# Interface mutations in a minibinder against a DUF3052 domain-containing protein

The target is a DUF3052 domain-containing protein from Pseudomonadota.

Target sequence: MGHEESRLAGNTAATSGTAGYSGKPLASKLGLGRGQAAALLGVPDTIGDIHGFDGFASVALALPETSRRAFDYVHLFVTERAALEAVAVRLLGVLKPDGMLWISWPKKSSRVPTDVTEDVLREILLPTGLVDVKVCAVDEIWSGLKFVIRKELRGAL

Starting binder sequence: SEVDRMIELVHEAVREAQRIFLDIMKNPKFSKEEKKAAAEGLIDAMEFFADLLLFLERERRRQQQ

Modelled complex:
């Protein structure tokens, strides 16, 4: 009896897990939606659930120099604090008022060298007018932290 | 270095701009239109600071060669 239930539950979980980072669970966790204007900044090609999401109205692979309130979804992958600091102040202005910013950095268990932590993200981004609202794993290597425009600013725009 | 000091001053300005904005938003003397103008002004300031940081960070890298 227990082996059959374990095998069924394990098989179901393995099927979901063997979709890898599974597009449906990851896209849902990230809040990806049809019609979004997306900016994908350093997103690894191996993350097919982001690159293969069919619903984006547009995808930019770099931030335009003069783009204001242009994006519903921005996802930045970073391994270096200095790289985040270089772009962080601009991130506030490129989001639509109801837009979201996801920052991804390597998990400690990935052993990818990094000086970025969850606390570093807050240290750099909160002063710019963003606030963190959600954490999730993107895959085996990458964590994600979701930021939105603070309510005071969002409500006035 | 001089460039490092300038970069730090820009980050301080970013924090001060947000503080001023939030003070405006809390103040009932400002109208809805004035608060919207302050929000647009904060966005403009952040774009200026981002461009300035990009320039200064390029200069810092050049001086470290």

All structures and outcomes are computed predictions, and none is confirmed by experiment.

## 1. R15K+K36R+F49E

In the starting binder, the first incumbent, R15 rests against target P127, K36 hydrogen-bonds to the backbone of target L157, and F49 grazes target V89. With the three mutations, the modelled interface deteriorates sharply. The mutant cannot be placed reliably, so contacts offer no explanation, although a carboxylate beside the nonpolar V89 may be unfavorable.

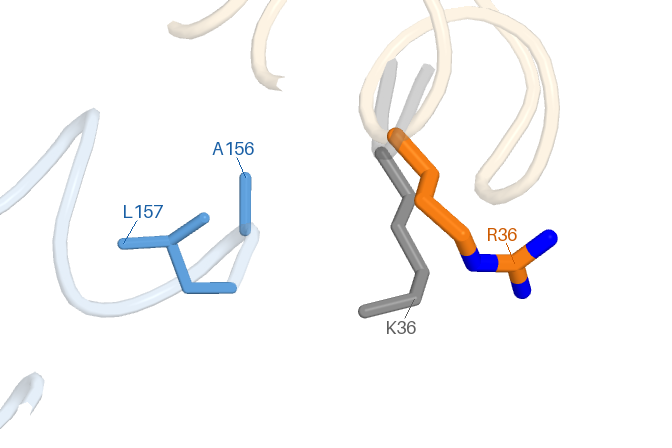
K36R overlaid on the incumbent's pose near target A156 and L157, with the old side chain gray, the new one orange and target residues blue. In every panel, a dashed line is a polar contact in that particular model; some don't hold up in repeat predictions, and the text doesn't count them.

## 2. R15K+F21R+F49L

Binder F21 lies against target E152 and L153, while R15 meets target P127 and F49 only brushes target V89. Computed binding goes down steeply, and no dependable binding mode emerges. Losing the aromatic cover over target L153 is a plausible cause, but the three mutations cannot be separated.

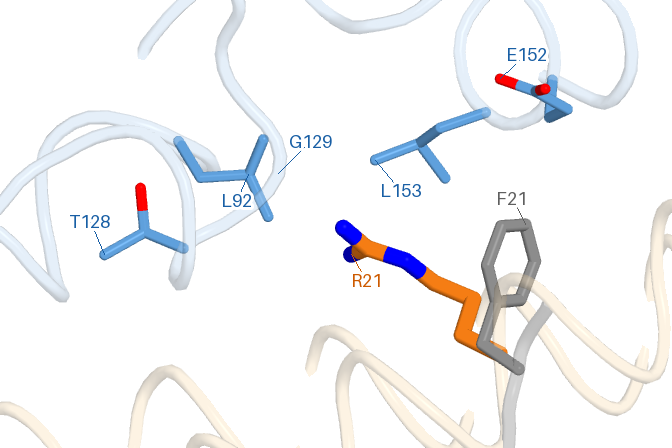
F21R overlaid on the incumbent's pose, with target L92, T128, G129, E152 and L153.

## 3. L42M+M46E+E57Q

On the binder's second helix, L42 touches target L153, M46 sits against target V89 and T128, and E57 has no lasting partner. This combination is predicted to destabilize the complex severely. Its geometry is uncertain, but the likeliest liability is M46E, which puts a charge where methionine supplied nonpolar packing.

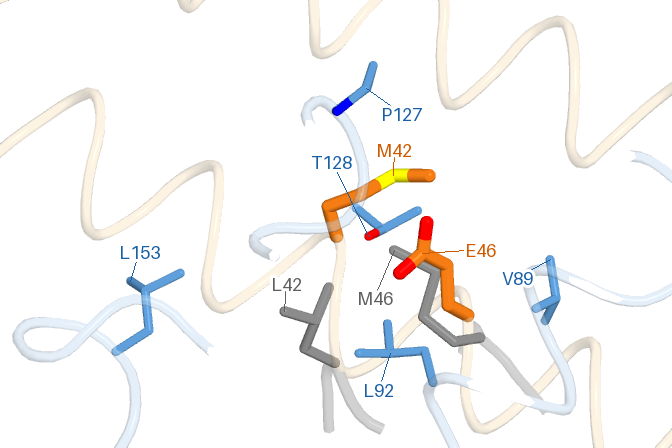
M46E and L42M with target V89, L92, P127, T128 and L153.

## 4. L42H

Binder L42 contacts only target L153. With histidine in its place, the modelled interface improves greatly, and this mutant becomes the incumbent.

H42 keeps the L153 contact, leans on target T128 and hydrogen-bonds to its backbone. The ring probably suits this site because it offers both a packing surface and a polar nitrogen for the exposed main chain. Contacts also shift elsewhere: for example, binder R58 gains a salt bridge to target E65, and binder V14 moves from target V89 to P127.

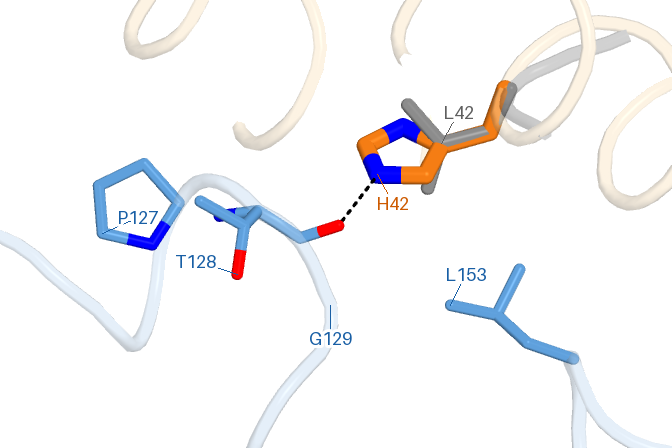
L42H with target P127, T128, G129 and L153, the previous binder overlaid on the new pose.

## 5. Q18L+A39K+L54Y

Binder Q18 hydrogen-bonds to the backbone of target L126 and touches P127; binder A39 and L54 meet target L153 and R90, respectively. The mutations are expected to reduce affinity substantially.

L18 lies against target P127 and G129 without a hydrogen bond, K39 reaches target E152 and A156, and Y54 hydrogen-bonds to target E65. Meanwhile, binder H42 and M46 both lose hold of target T128, which may outweigh these additions.

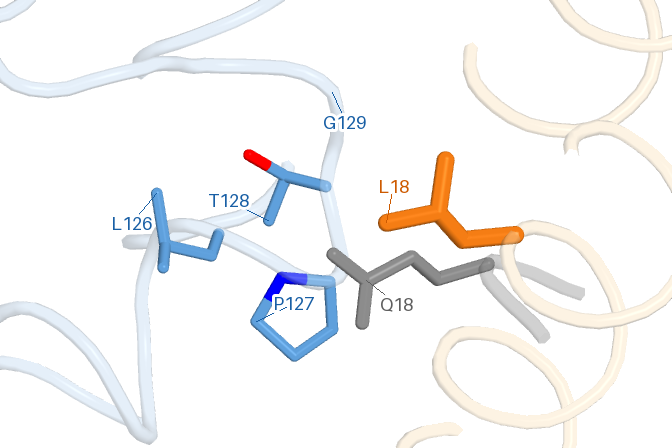
Q18L beside target L126, P127, T128 and G129.

## 6. A39W

The methyl group of binder A39 sits against target L153. Tryptophan here makes computed binding go down markedly. The indole reaches target L92, I149, L153 and L157, but the binder shifts, and its V14, R15 and Q18 give up interactions with target L126 and P127. The ring appears too bulky to fit while the first helix stays seated.

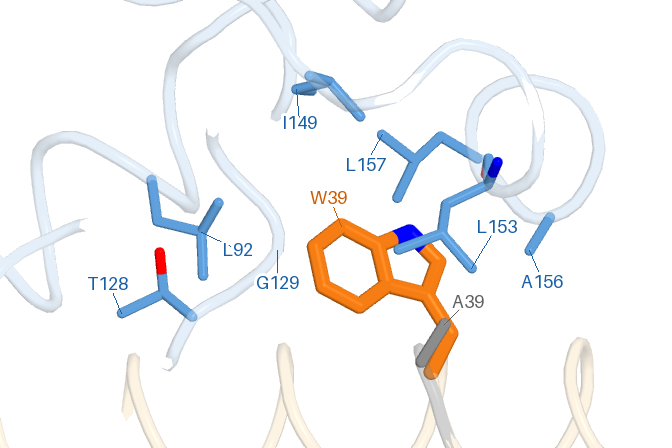
A39W with target L92, I149, L153 and L157, the previous binder overlaid on the new pose.

## 7. F21Y+E40S+M46R

In the incumbent, F21 touches target L153, E40 touches target A156, and M46 nestles among target V89, L92 and T128. The modelled interface deteriorates badly, leaving no trustworthy placement. Burying arginine's charge in the largely nonpolar site of M46 is a reasonable suspect, though the other mutations may contribute.

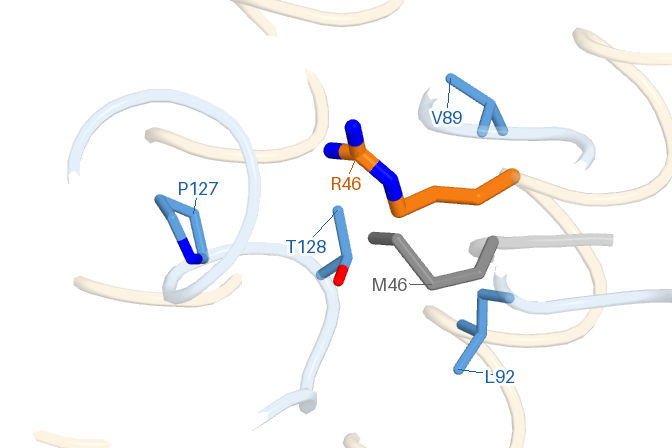
M46R with target V89, L92, P127 and T128.

## 8. E40K+F49L+L54A

Binder E40 and L54 contact target A156 and R90, respectively, and F49 skims target V89. Predicted affinity is essentially unchanged, so the incumbent stays.

K40 still meets target A156, L49 and A54 make no persistent contact, and binder L53 picks up target A86. The salt bridge from binder E47 to target R68 disappears, as does the packing of binder H42 against target T128, though its hydrogen bond remains. The mutated positions seem tolerant, unless opposing effects cancel.

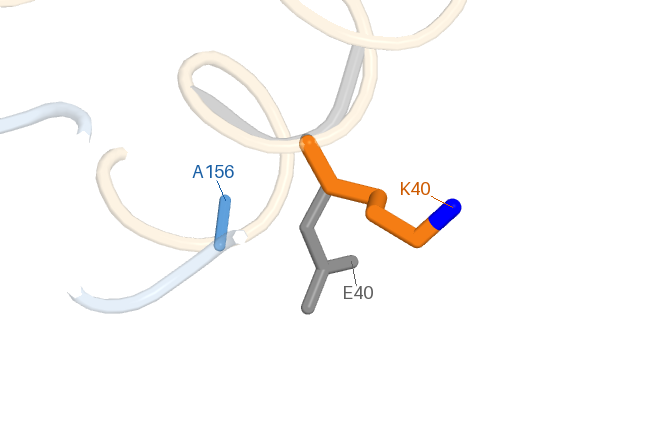
E40K next to target A156.

## 9. L22D+E40R+E57Y

Binder L22 hardly reaches target R150, E40 rests on target A156, and E57 has no stable contact. Together the mutations are predicted to stabilize the complex, and all three join L42H in the new incumbent.

D22 forms a salt bridge with target R150, R40 stays on target A156, and Y57 settles against target A86. Binder F21 adds contacts with target R150 and E152, while binder Q18 loses its hydrogen bond. The new charge pair is an attractive explanation, but it is not tested alone.

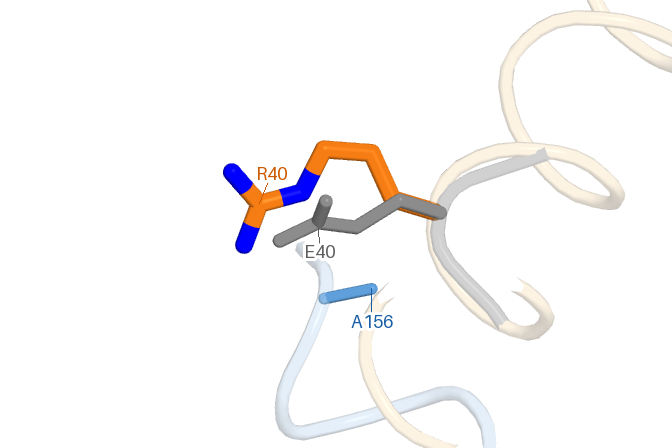
E40R next to target A156.

## 10. H42R

Binder H42 hydrogen-bonds to the backbone of target T128 and lies against T128 and L153. With arginine, computed binding holds about level, and histidine is retained. R42 still touches target L153 and bonds to the backbone of target P127 instead. One backbone hydrogen bond apparently substitutes for the other, despite the nearby positive charge of target R150.

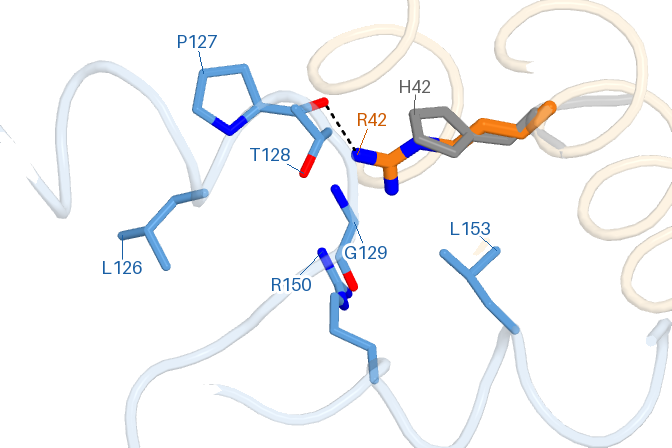
H42R with target P127, T128, R150 and L153.

## 11. M46Y

Binder M46 fills the space between target V89, L92 and T128. Tyrosine is expected to reduce affinity greatly. Y46 keeps L92 and T128 but loses V89; in addition, binder H42 loses its backbone hydrogen bond and binder A39 leaves target L153. The rigid ring probably cannot adapt to this site as flexible methionine does, and so unsettles its neighbors.

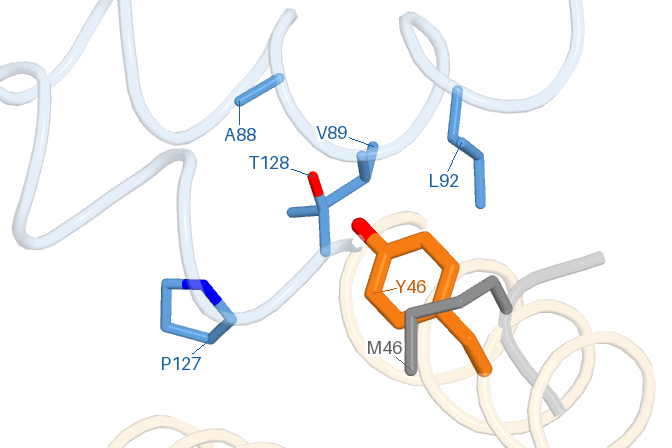
M46Y with target A88, V89, L92, P127 and T128.

## 12. Y57D

Binder Y57 lies against target A86. Aspartate leaves the modelled interface about as good as before, and the incumbent keeps tyrosine. D57 also touches A86, while binder H11 gains a hydrogen bond to the backbone of target E85. An aromatic ring thus seems unnecessary here, suggesting that it is not the main source of the gain in mutant 9.

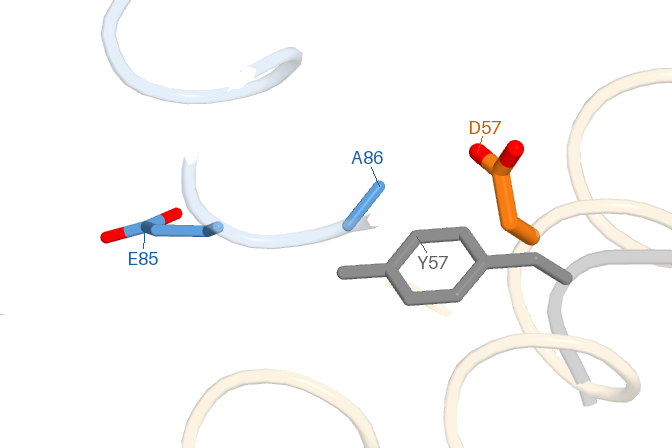
Y57D beside target E85 and A86.

## 13. A50L

Binder A50 sits against target V89 and R90. Leucine is predicted to destabilize the complex strongly. L50 touches the same pair, but other contacts along the helix vanish: binder M46, E47 and L54 lose their packing against target V89, R68 and E65, respectively. The larger side chain likely props the helix away from the target.

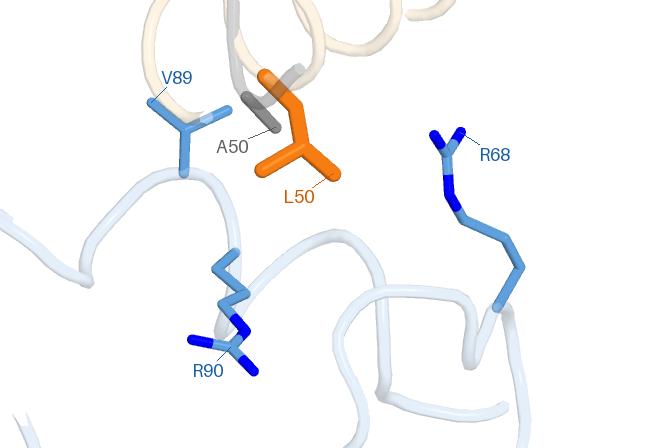
A50L with target R68, V89 and R90.

## 14. V14A+H42L+L54R

In the incumbent, V14 touches target P127, H42 engages target T128 and L153, and L54 meets target E65. Computed binding goes down by a wide margin.

A14 scarcely reaches the target, L42 keeps only target L153, and R54 brings positive charge up against target R90. Removal of the backbone hydrogen bond at binder position 42 probably matters, given mutant 4, and weaker packing and charge repulsion may add to the cost.

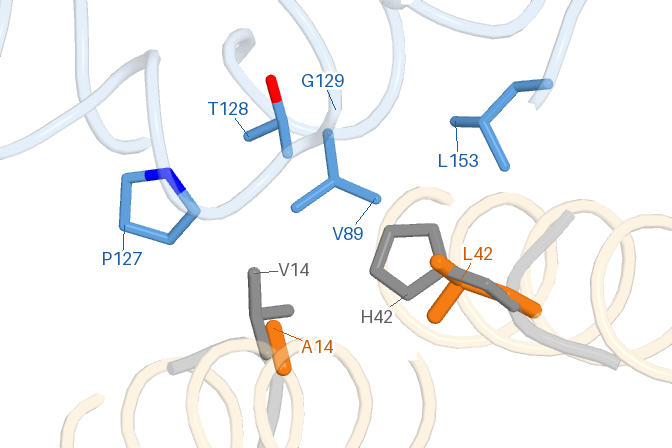
H42L and V14A with target V89, P127, T128, G129 and L153.

## 15. A39I+H42N+E47Y

Binder A39 and H42 both touch target L153, H42 also bonds to the backbone of target T128, and E47 forms a salt bridge with target R68. The modelled interface deteriorates considerably.

In a shifted pose, I39 only grazes target R150, N42 bonds to the backbone of target P127, and Y47 lies against target R69, L92 and L157. Binder V14 and R15 leave target P127. The displacement resembles that of A39W, so bulk at position 39 may contribute.

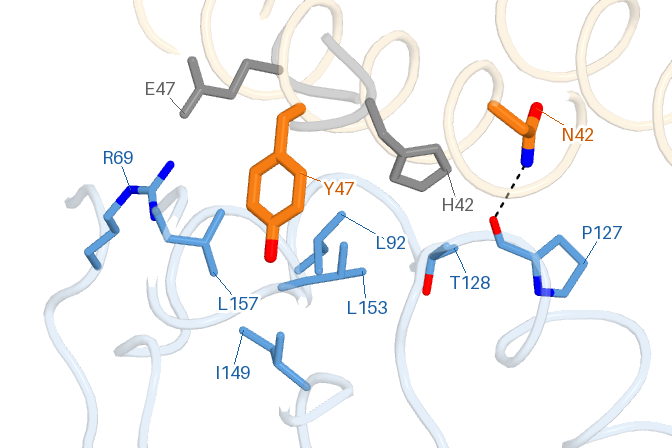
E47Y and H42N with target R69, L92, P127, T128 and L157.

## 16. V14I+F21W+E47S

Binder V14 contacts target P127, F21 spans target R150, E152 and L153, and E47 pairs with target R68. These mutations are expected to reduce affinity. I14 and W21 keep the same partners, whereas S47 has no steady contact. The missing salt bridge could contribute, but mutant 8 loses it without a net penalty, so lost packing on R68 or the larger side chains may also matter.

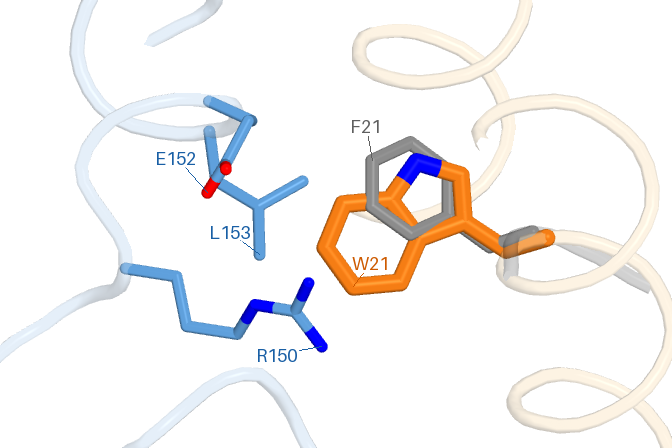
F21W with target R150, E152 and L153.

## 17. I43A+A50M+R58Q

Binder I43 rests on target L153 and L157, A50 faces target V89 and R90, and R58 forms a salt bridge with target E65. Computed binding goes down drastically, and the binder's position becomes uncertain. Each mutation could be responsible: I43A removes hydrophobic surface, R58Q removes a paired charge, and A50M adds bulk where leucine is poorly tolerated.

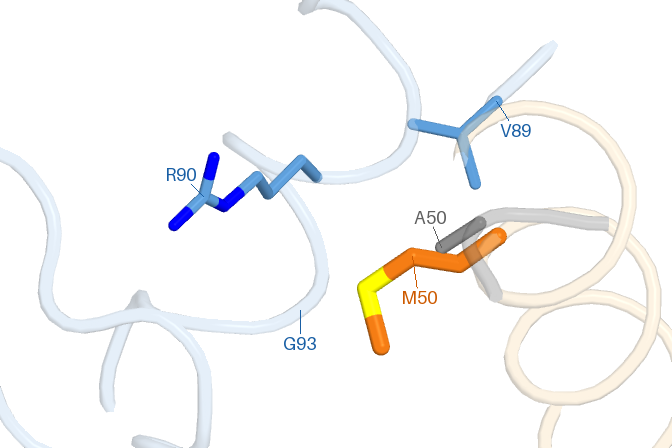
A50M with target V89, R90 and G93.

## 18. M46Q

Binder M46 contacts target V89, L92 and T128. Glutamine, similar in length but polar, is predicted to destabilize the complex substantially. Q46 keeps L92 and hydrogen-bonds to the backbone of target P127, but leaves V89 and T128, and binder H42 loses its bond to T128. The new hydrogen bond apparently cannot repay these losses.

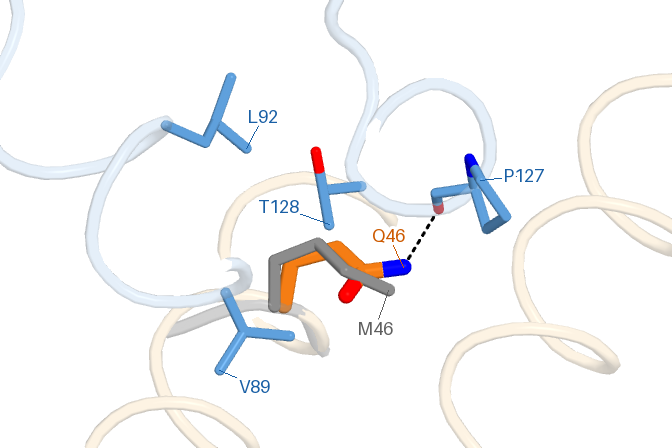
M46Q with target V89, L92, P127 and T128.

## Final design and target preferences

The best design is mutant 9, which carries L22D+E40R+L42H+E57Y relative to the start. Its modelled interface is greatly improved and is predicted with confidence.

Final binder sequence: SEVDRMIELVHEAVREAQRIFDDIMKNPKFSKEEKKAAARGHIDAMEFFADLLLFLYRERRRQQQ

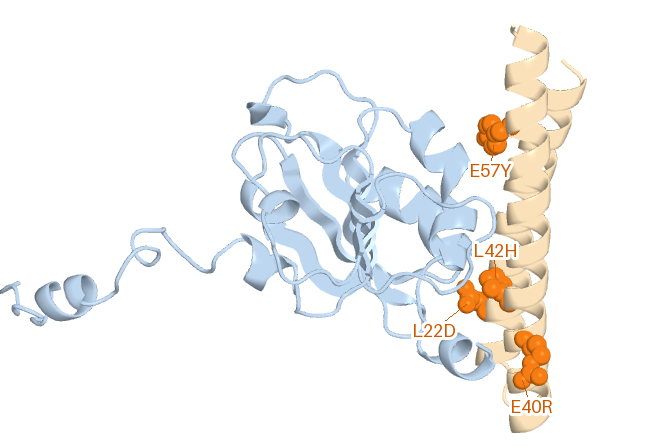
The final complex, with the target pale blue, the binder pale orange and side chains that differ from the start as orange spheres.

The predictions favor a binder whose second helix covers target V89, L92 and L153 while hydrogen-bonding to the backbone at target P127 or T128. Binder position 42 does best with a side chain that both bonds and packs, as histidine and arginine do. Position 46 favors flexible, nonpolar methionine, and positions 39 and 50 favor alanine.

Evidence from combined mutations is less direct, but supports keeping binder V14 and Q18 against target P127, binder F21 and I43 against target L153, and the charge pairs from binder D22, E47 and R58 to target R150, R68 and E65, respectively. Binder positions 40 and 57 appear more permissive.

The predictions disfavor bulk at binder positions 39 and 50, polar, charged or aromatic replacements at 46, and a purely nonpolar residue at 42. Added contacts tend not to help when they displace the helices or disturb the packing around target T128.